# Editing an antibody against a SHOCT-like domain

Our target was a SHOCT-like domain-containing protein, possibly just one domain of it. The site combined an N-terminal strand, the loop after it and a helical surface of mixed polar and hydrophobic character.

The target sequence: MKIIEVKDGSPIKGETEPMTEEQLQREYDFYIAESIIRMLQKEGKITEDERQKISALNRQKFSPKLAEIMS

The starting antibody Fv: VH: QVQLVQSGAEVKKPGASVKVSCKASGYTFSLYPINWVRQATGQGLEWMGGMNLAMDEVGYAQKFQGRVTMTTNTAISTAYMELSSLRSEDTAVYYCVRLSFSQGGPTIIPWFDPWGQGTLVTVSS VL: QSVLTQPPSASGTPGQRVTISCSGSSSKIGNFFISWYQQLPGTAPKLLIYSNNKRHSGVPDRFSGSKSGTSASLAIGGLQSEDEADYYCAAIELIGILILVFGGGTRLTVL

Predicted complex (target, then binder):
Amino acid sequence: MKIIEVKDGSPIKGETEPMTEEQLQREYDFYIAESIIRMLQKEGKITEDERQKISALNRQKFSPKLAEIMS
Amino acid sequence: QVQLVQSGAEVKKPGASVKVSCKASGYTFSLYPINWVRQATGQGLEWMGGMNLAMDEVGYAQKFQGRVTMTTNTAISTAYMELSSLRSEDTAVYYCVRLSFSQGGPTIIPWFDPWGQGTLVTVSS
Amino acid sequence: QSVLTQPPSASGTPGQRVTISCSGSSSKIGNFFISWYQQLPGTAPKLLIYSNNKRHSGVPDRFSGSKSGTSASLAIGGLQSEDEADYYCAAIELIGILILVFGGGTRLTVL
Repeated sequence: MKIIEVKDGSPIKGETEPMTEEQLQREYDFYIAESIIRMLQKEGKITEDERQKISALNRQKFSPKLAEIMS
Repeated sequence: QVQLVQSGAEVKKPGASVKVSCKASGYTFSLYPINWVRQATGQGLEWMGGMNLAMDEVGYAQKFQGRVTMTTNTAISTAYMELSSLRSEDTAVYYCVRLSFSQGGPTIIPWFDPWGQGTLVTVSS
Repeated sequence: QSVLTQPPSASGTPGQRVTISCSGSSSKIGNFFISWYQQLPGTAPKLLIYSNNKRHSGVPDRFSGSKSGTSASLAIGGLQSEDEADYYCAAIELIGILILVFGGGTRLTVL
């Protein structure tokens, strides 16, 4: 279980480039799509290998900017 | 019908811990993240943290980091929030709320609904 | 302190249109989807508006939301006495997880 600390006063103040509403929608679509395939893998409905292949397709489809910045 | 039902009110002494439960029904529990929000009497809404079991992630607001623990029992579709080292300023109504999203349209649109009914936690000597 | 700023109070008379603002500390509010909640005394918050301008199921169409550049607004047309409540804007933000960031709230009085 990954624990994320959410710092006060930072999230809204803009530490990333401005996004269009279309790009913002793609970030949410990607996050939810990834959540769905992780649940399917945990339920045994797809394998980890299948999940990774679908995840790669999700990245191509949604072009998430936030996931590309993280490292 | 999607529903969140919380445990009953609690009275605690300073320094104690409280564990509030939130039982979900009417949906696939692990797909939809549960968040916790509190409200002290006469004050605004304050996000405490949220858990996404599908992503193996939990996020805590910095203010509560080190005192709050969010857990689940998926077998009974129940989320828990435990707050330790209670002080009088922790007196509040504690809500659980589900992150929801559409799946039937061309885009996925998130919103926070439903809310639990709230659990009053009173911290007094 | 809240990162989303709302006026602490607002008022109107029955039948009027009232607007409640919500602004961030920068122009970055445009990077987030905004929602609005109504809270009647002694009750849980009720979702009114999500995704900036979409009404939740069962919400009358006299409630509307908008977002423009640096701010968001909730408008209540045809004001009624039962609209007297606290109103909160909130941002849904993605920072590895989806989180909910609240404004300070606005107490609406119907005169």

Every structure and effect here was computed, and none was confirmed by experiment. Numbering runs sequentially along each chain, and residues without a heavy-chain or light-chain label belong to the target.

At the start, the heavy chain paired with the strand from Lys2 to Val6, while loops from both chains surrounded helical Tyr28, Tyr31 and Ile32. We compared each candidate with the baseline, the best design up to that point.

## 1. Heavy-chain M51V

Heavy-chain M51V, in CDR-H2, was predicted to bind about as tightly as the baseline. Methionine had rested against Met1, which the shorter valine only grazed, so that contact seemed to matter little.

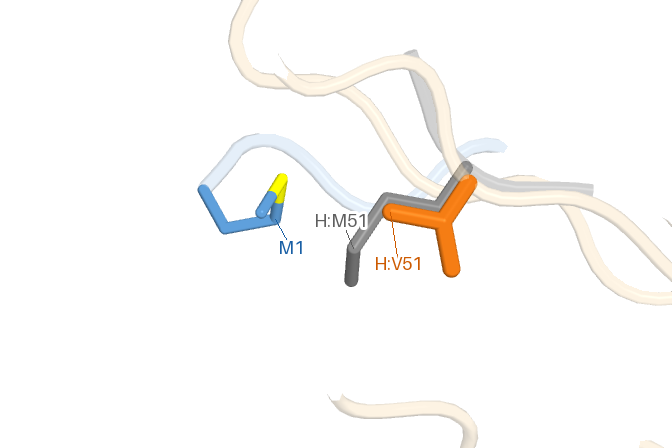
Heavy-chain M51V beside Met1, with the old side chain gray, the new one orange and target residues blue. Each close-up shows one of several predicted models, with close polar atoms joined by dashes; the text counts only contacts that most of the models share.

## 2. Heavy-chain T107H

With heavy-chain T107H, in CDR-H3, the antibody was predicted to bind more tightly. Threonine had contacted Gln25. Histidine kept that contact and hydrogen-bonded to Asp29, probably because its longer side chain brought a donor within reach of the carboxylate. This became the baseline.

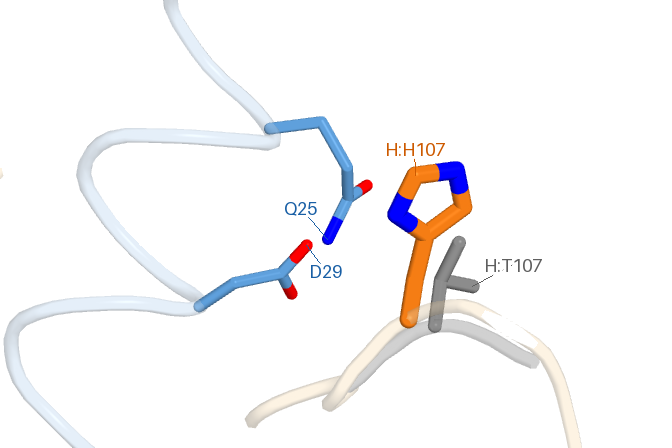
Heavy-chain T107H with Gln25 and Asp29.

## 3. Light-chain F33V

Light-chain F33V, in CDR-L1, left predicted binding essentially unchanged. Phenylalanine had lain against Gln25 and Tyr28, whereas valine met Leu24 and Tyr28. A smaller hydrophobic group apparently sufficed, but the baseline stood.

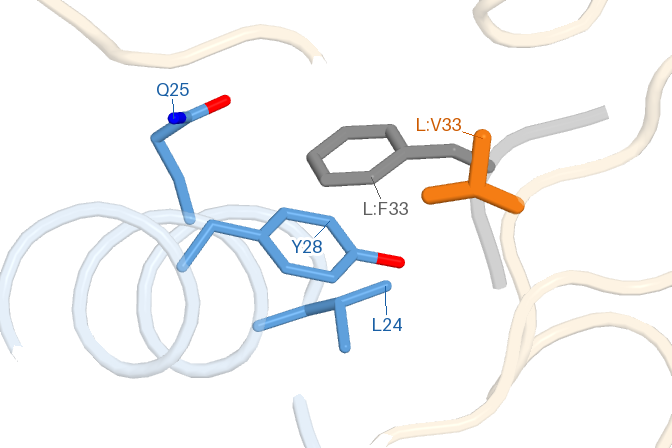
Heavy on neither side of the view, light-chain F33V is shown with Leu24, Gln25 and Tyr28.

## 4. Heavy-chain T28L

Heavy-chain T28L, in CDR-H1, made no clear difference to predicted binding. Threonine had skimmed Met39 and Glu43. Leucine leaned on Glu43, but a hydrocarbon has little to offer a carboxylate, which may be why nothing was gained.

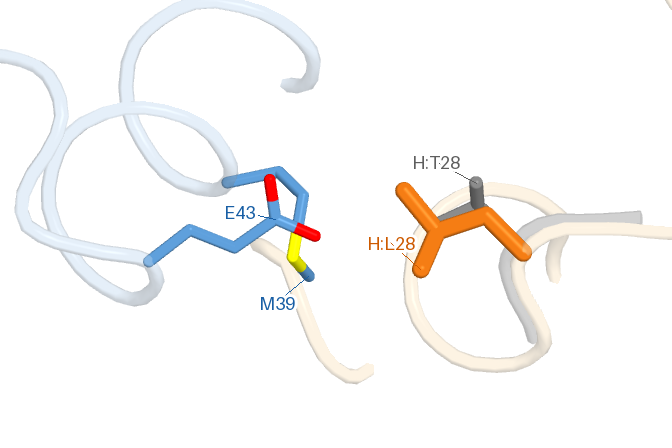
Heavy-chain T28L near Met39 and Glu43.

## 5. Heavy-chain V58E

Predicted binding held steady with heavy-chain V58E, in CDR-H2. Like valine, glutamate touched Met1 and Ile3 and made backbone hydrogen bonds with Lys2 and Ile4. Strand pairing relies on the main chain, which probably explains why a charge was tolerated.

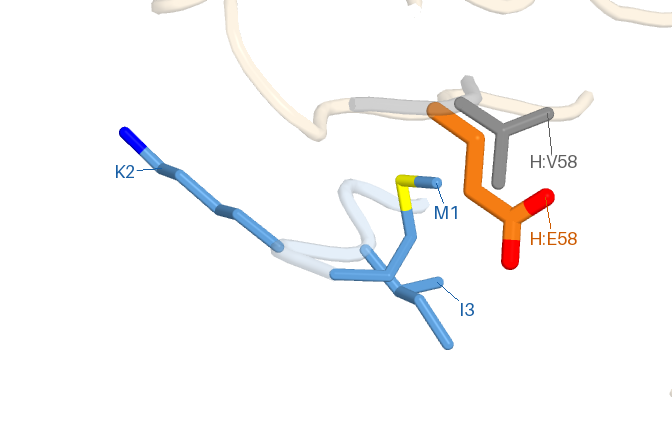
Heavy-chain V58E alongside Met1, Lys2 and Ile3.

## 6. Heavy-chain E57Q and light-chain I95R

The candidate pairing heavy-chain E57Q with light-chain I95R was predicted to bind more tightly. In CDR-H2, glutamine kept glutamate's contact with Ile4 and added a hydrogen bond to Tyr31. In CDR-L3, arginine gave up isoleucine's packing against Val6 and Pro11, only brushing the strand and loop.

Both edits made the antibody less negative, which might suit this acidic target, but neither was tested alone. Both entered the baseline.

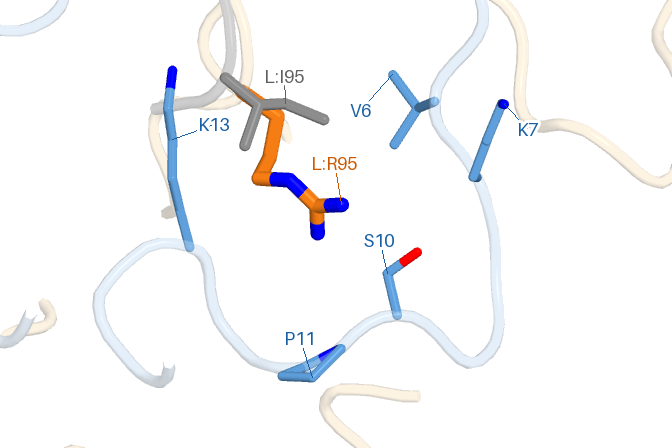
Light-chain I95R among Val6, Lys7, Ser10, Pro11 and Lys13.

## 7. Heavy-chain Q57M/H107R

Heavy-chain Q57M/H107R was predicted to bind more weakly. Methionine touched Lys2 and Ile4 but could not keep glutamine's hydrogen bond to Tyr31. Arginine replaced histidine's hydrogen bond to Asp29 with a salt bridge, while light-chain Lys67 lost its own to Glu21. The new charge pair did not rescue the candidate, though either edit could have caused the decline.

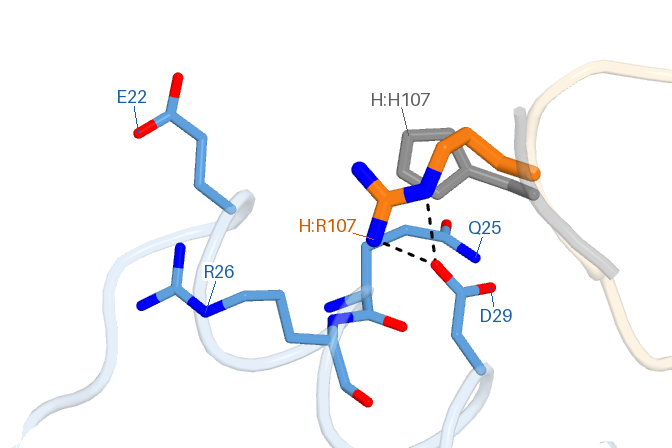
Heavy-chain H107R with Glu22, Gln25, Arg26 and Asp29.

## 8. Heavy-chain F101W

For heavy-chain F101W, in CDR-H3, the prediction was tighter binding. Phenylalanine had covered Ile32 and Ile36, and tryptophan reached Ser35 as well. The broader ring plausibly buried more of this largely hydrophobic helix face. We carried it forward.

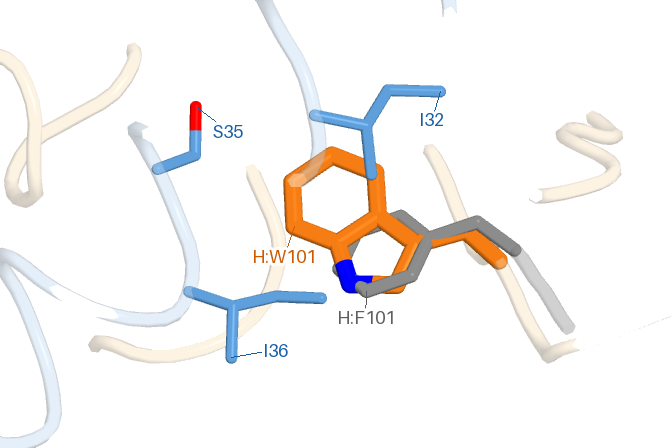
Heavy-chain F101W against Ile32, Ser35 and Ile36.

## 9. Heavy-chain V58M

Heavy-chain V58M was predicted to bind much as the baseline did. Methionine preserved valine's contacts with Met1 and Ile3 and the backbone bonds to Lys2 and Ile4. Three quite different side chains had now served equally, again pointing to the backbone.

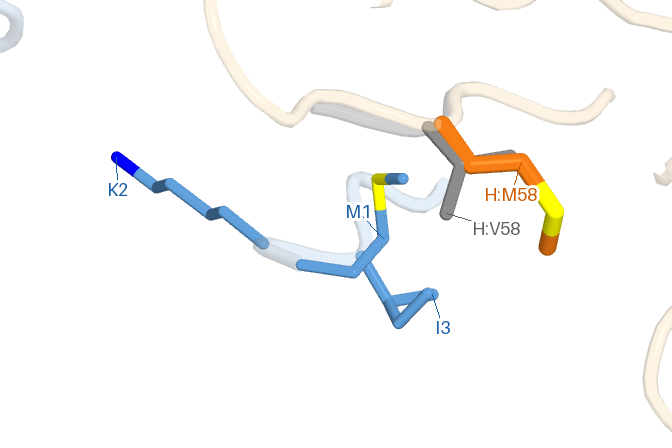
Heavy-chain V58M alongside Met1, Lys2 and Ile3.

## 10. Light-chain I92R

After light-chain I92R, in CDR-L3, the antibody was predicted to bind more weakly. Isoleucine had made only glancing contact with Tyr28, whereas arginine pressed against it and formed a hydrogen bond involving the backbone. Those contacts do not explain the loss. Perhaps a long, charged side chain was costly to accommodate here.

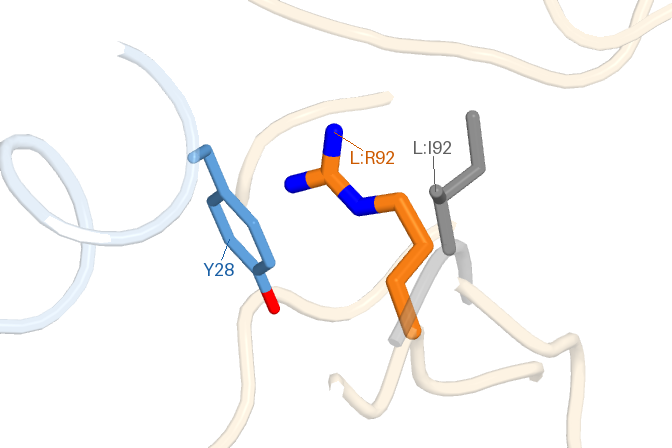
Light-chain I92R next to Tyr28.

## 11. Heavy-chain I108F and light-chain I97L

Together, heavy-chain I108F and light-chain I97L were predicted to bind more tightly. In CDR-H3, phenylalanine retained isoleucine's contacts with Ile32 and Ala33 and spread onto Asp29 and Ile36. A backbone hydrogen bond to Gln25 joined the one to Asp29.

In CDR-L3, leucine kept the contact with Ile4 and added Tyr31. Either could have helped by burying more surface, and both joined the baseline.

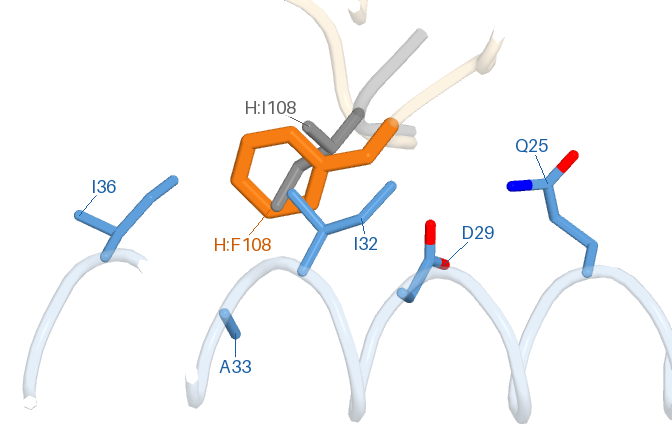
Heavy-chain I108F with Gln25, Asp29, Ile32, Ala33 and Ile36.

## 12. Heavy-chain M55L/F108I

Weaker binding was predicted for heavy-chain M55L/F108I. In CDR-H2, leucine matched methionine's contacts with Tyr31, Glu34, Ser35 and Arg38. Returning to isoleucine in CDR-H3 surrendered the packing against Asp29 and Ile36 and the bond to Gln25. That made the missing ring the likelier cause, although this pair alone could not settle it.

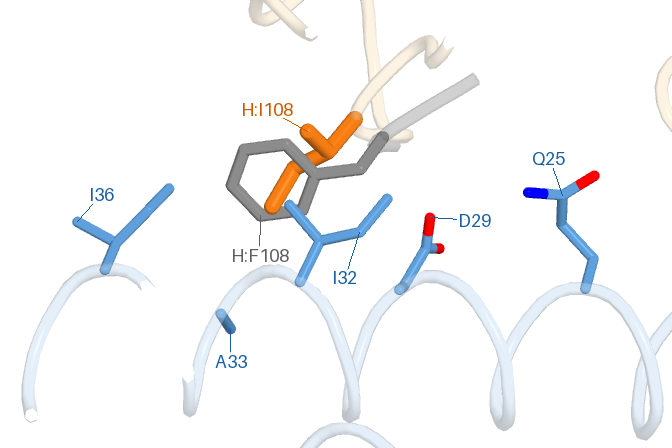
Heavy-chain F108I with Gln25, Asp29, Ile32, Ala33 and Ile36.

## 13. Heavy-chain L31A/D56S

Heavy-chain L31A/D56S produced no appreciable change in predicted binding. Alanine in CDR-H1 lost most of leucine's contact with Met39. Serine in CDR-H2 exchanged aspartate's salt bridge to Lys42 for a hydrogen bond, keeping the Met1 contact and the backbone pairing with Lys2. Neither original side chain looked essential.

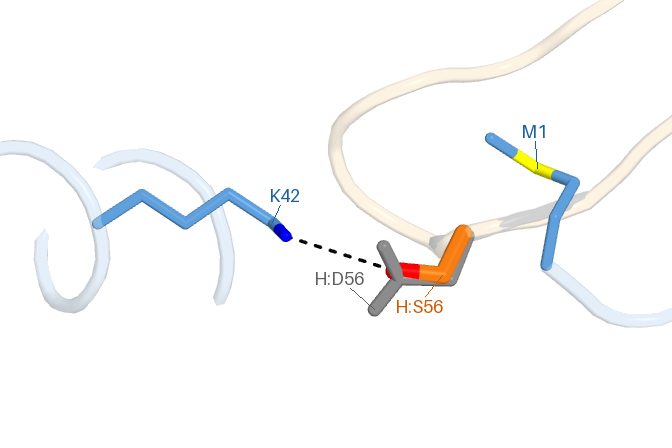
Heavy-chain D56S with Met1 and Lys42.

## 14. Heavy-chain L31W/W101L

The candidate with heavy-chain L31W/W101L was predicted to bind about as tightly as the baseline. The new CDR-H1 tryptophan extended beyond Met39 to Ile36, Leu40 and Glu43, hydrogen-bonding to the last. In CDR-H3, leucine touched Ile32, by then the old tryptophan's only firm partner. A gain at one position may have offset a loss at the other, but the edits were not separated.

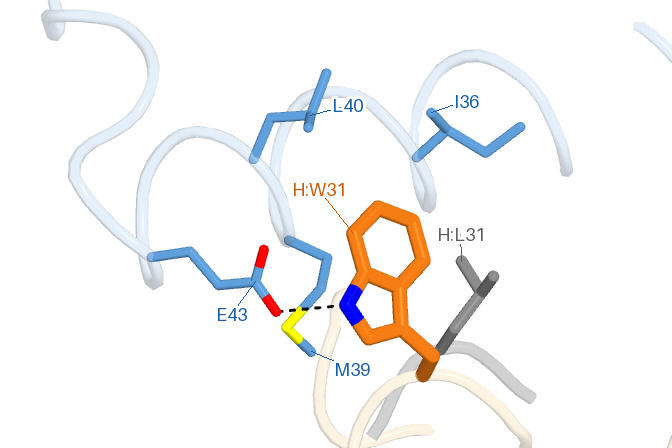
Heavy-chain L31W with Ile36, Met39, Leu40 and Glu43.

## 15. Heavy-chain M55L

On its own, heavy-chain M55L left predicted binding about level. Leucine lost methionine's contact with Arg38 but held Tyr31, Glu34 and Ser35. This pointed to heavy-chain F108I as the source of candidate 12's decline.

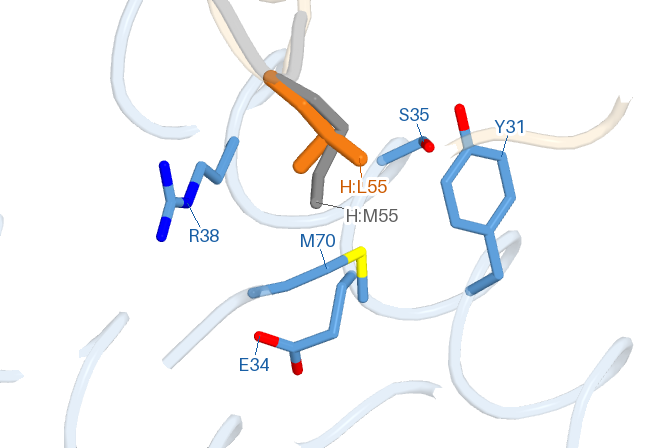
Heavy-chain M55L with Tyr31, Glu34, Ser35, Arg38 and Met70.

## 16. Heavy-chain M51I and light-chain L98N

Heavy-chain M51I with light-chain L98N was predicted to bind more weakly. Isoleucine maintained the contact with Met1. In CDR-L3, leucine had nestled among Tyr28, Tyr31 and Ile32, but asparagine reached only Tyr31. Heavy-chain Asn52 and Gln57 also lost hydrogen bonds to Ser35 and Tyr31, respectively.

Since heavy-chain position 51 had tolerated valine, the polar residue in a hydrophobic patch was the stronger suspect, though it was never isolated.

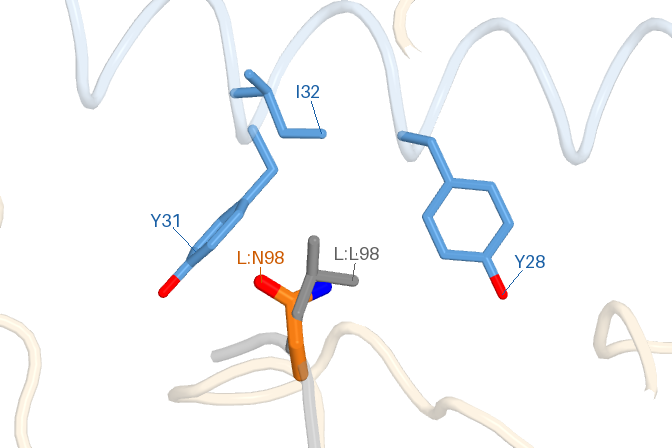
Light-chain L98N with Tyr28, Tyr31 and Ile32.

## What this target wants

The best design was candidate 11, carrying heavy-chain E57Q/F101W/T107H/I108F and light-chain I95R/I97L. It was predicted to bind far more tightly than the starting antibody, with a confidently modelled interface.

Its sequence: VH: QVQLVQSGAEVKKPGASVKVSCKASGYTFSLYPINWVRQATGQGLEWMGGMNLAMDQVGYAQKFQGRVTMTTNTAISTAYMELSSLRSEDTAVYYCVRLSWSQGGPHFIPWFDPWGQGTLVTVSS VL: QSVLTQPPSASGTPGQRVTISCSGSSSKIGNFFISWYQQLPGTAPKLLIYSNNKRHSGVPDRFSGSKSGTSASLAIGGLQSEDEADYYCAAIELRGLLILVFGGGTRLTVL

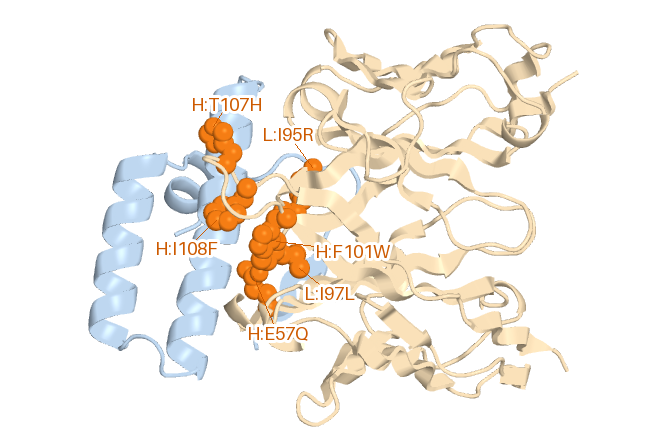
The final complex, with the target pale blue, the antibody pale orange and side chains that differ from the start as orange spheres.

The predictions favored aromatic bulk at heavy-chain 101 and 108, over the helix face around Ile32 and Ile36, and histidine at heavy-chain 107 to bond with Asp29. With less certainty, they favored leucines at light-chain 97 and 98 beside Tyr31, and heavy-chain Gln57, bonded to that tyrosine, together with light-chain Arg95 near Val6 and Ser10.

Along the target's strand, heavy-chain 56, 58, 60 and 62 supplied backbone pairing, and the side chains tested at 56 and 58 seemed interchangeable. The predictions argued against arginine at light-chain 92, against swapping heavy-chain Gln57 and His107 together for methionine and arginine, and probably against shrinking heavy-chain Phe108 or making light-chain 98 polar.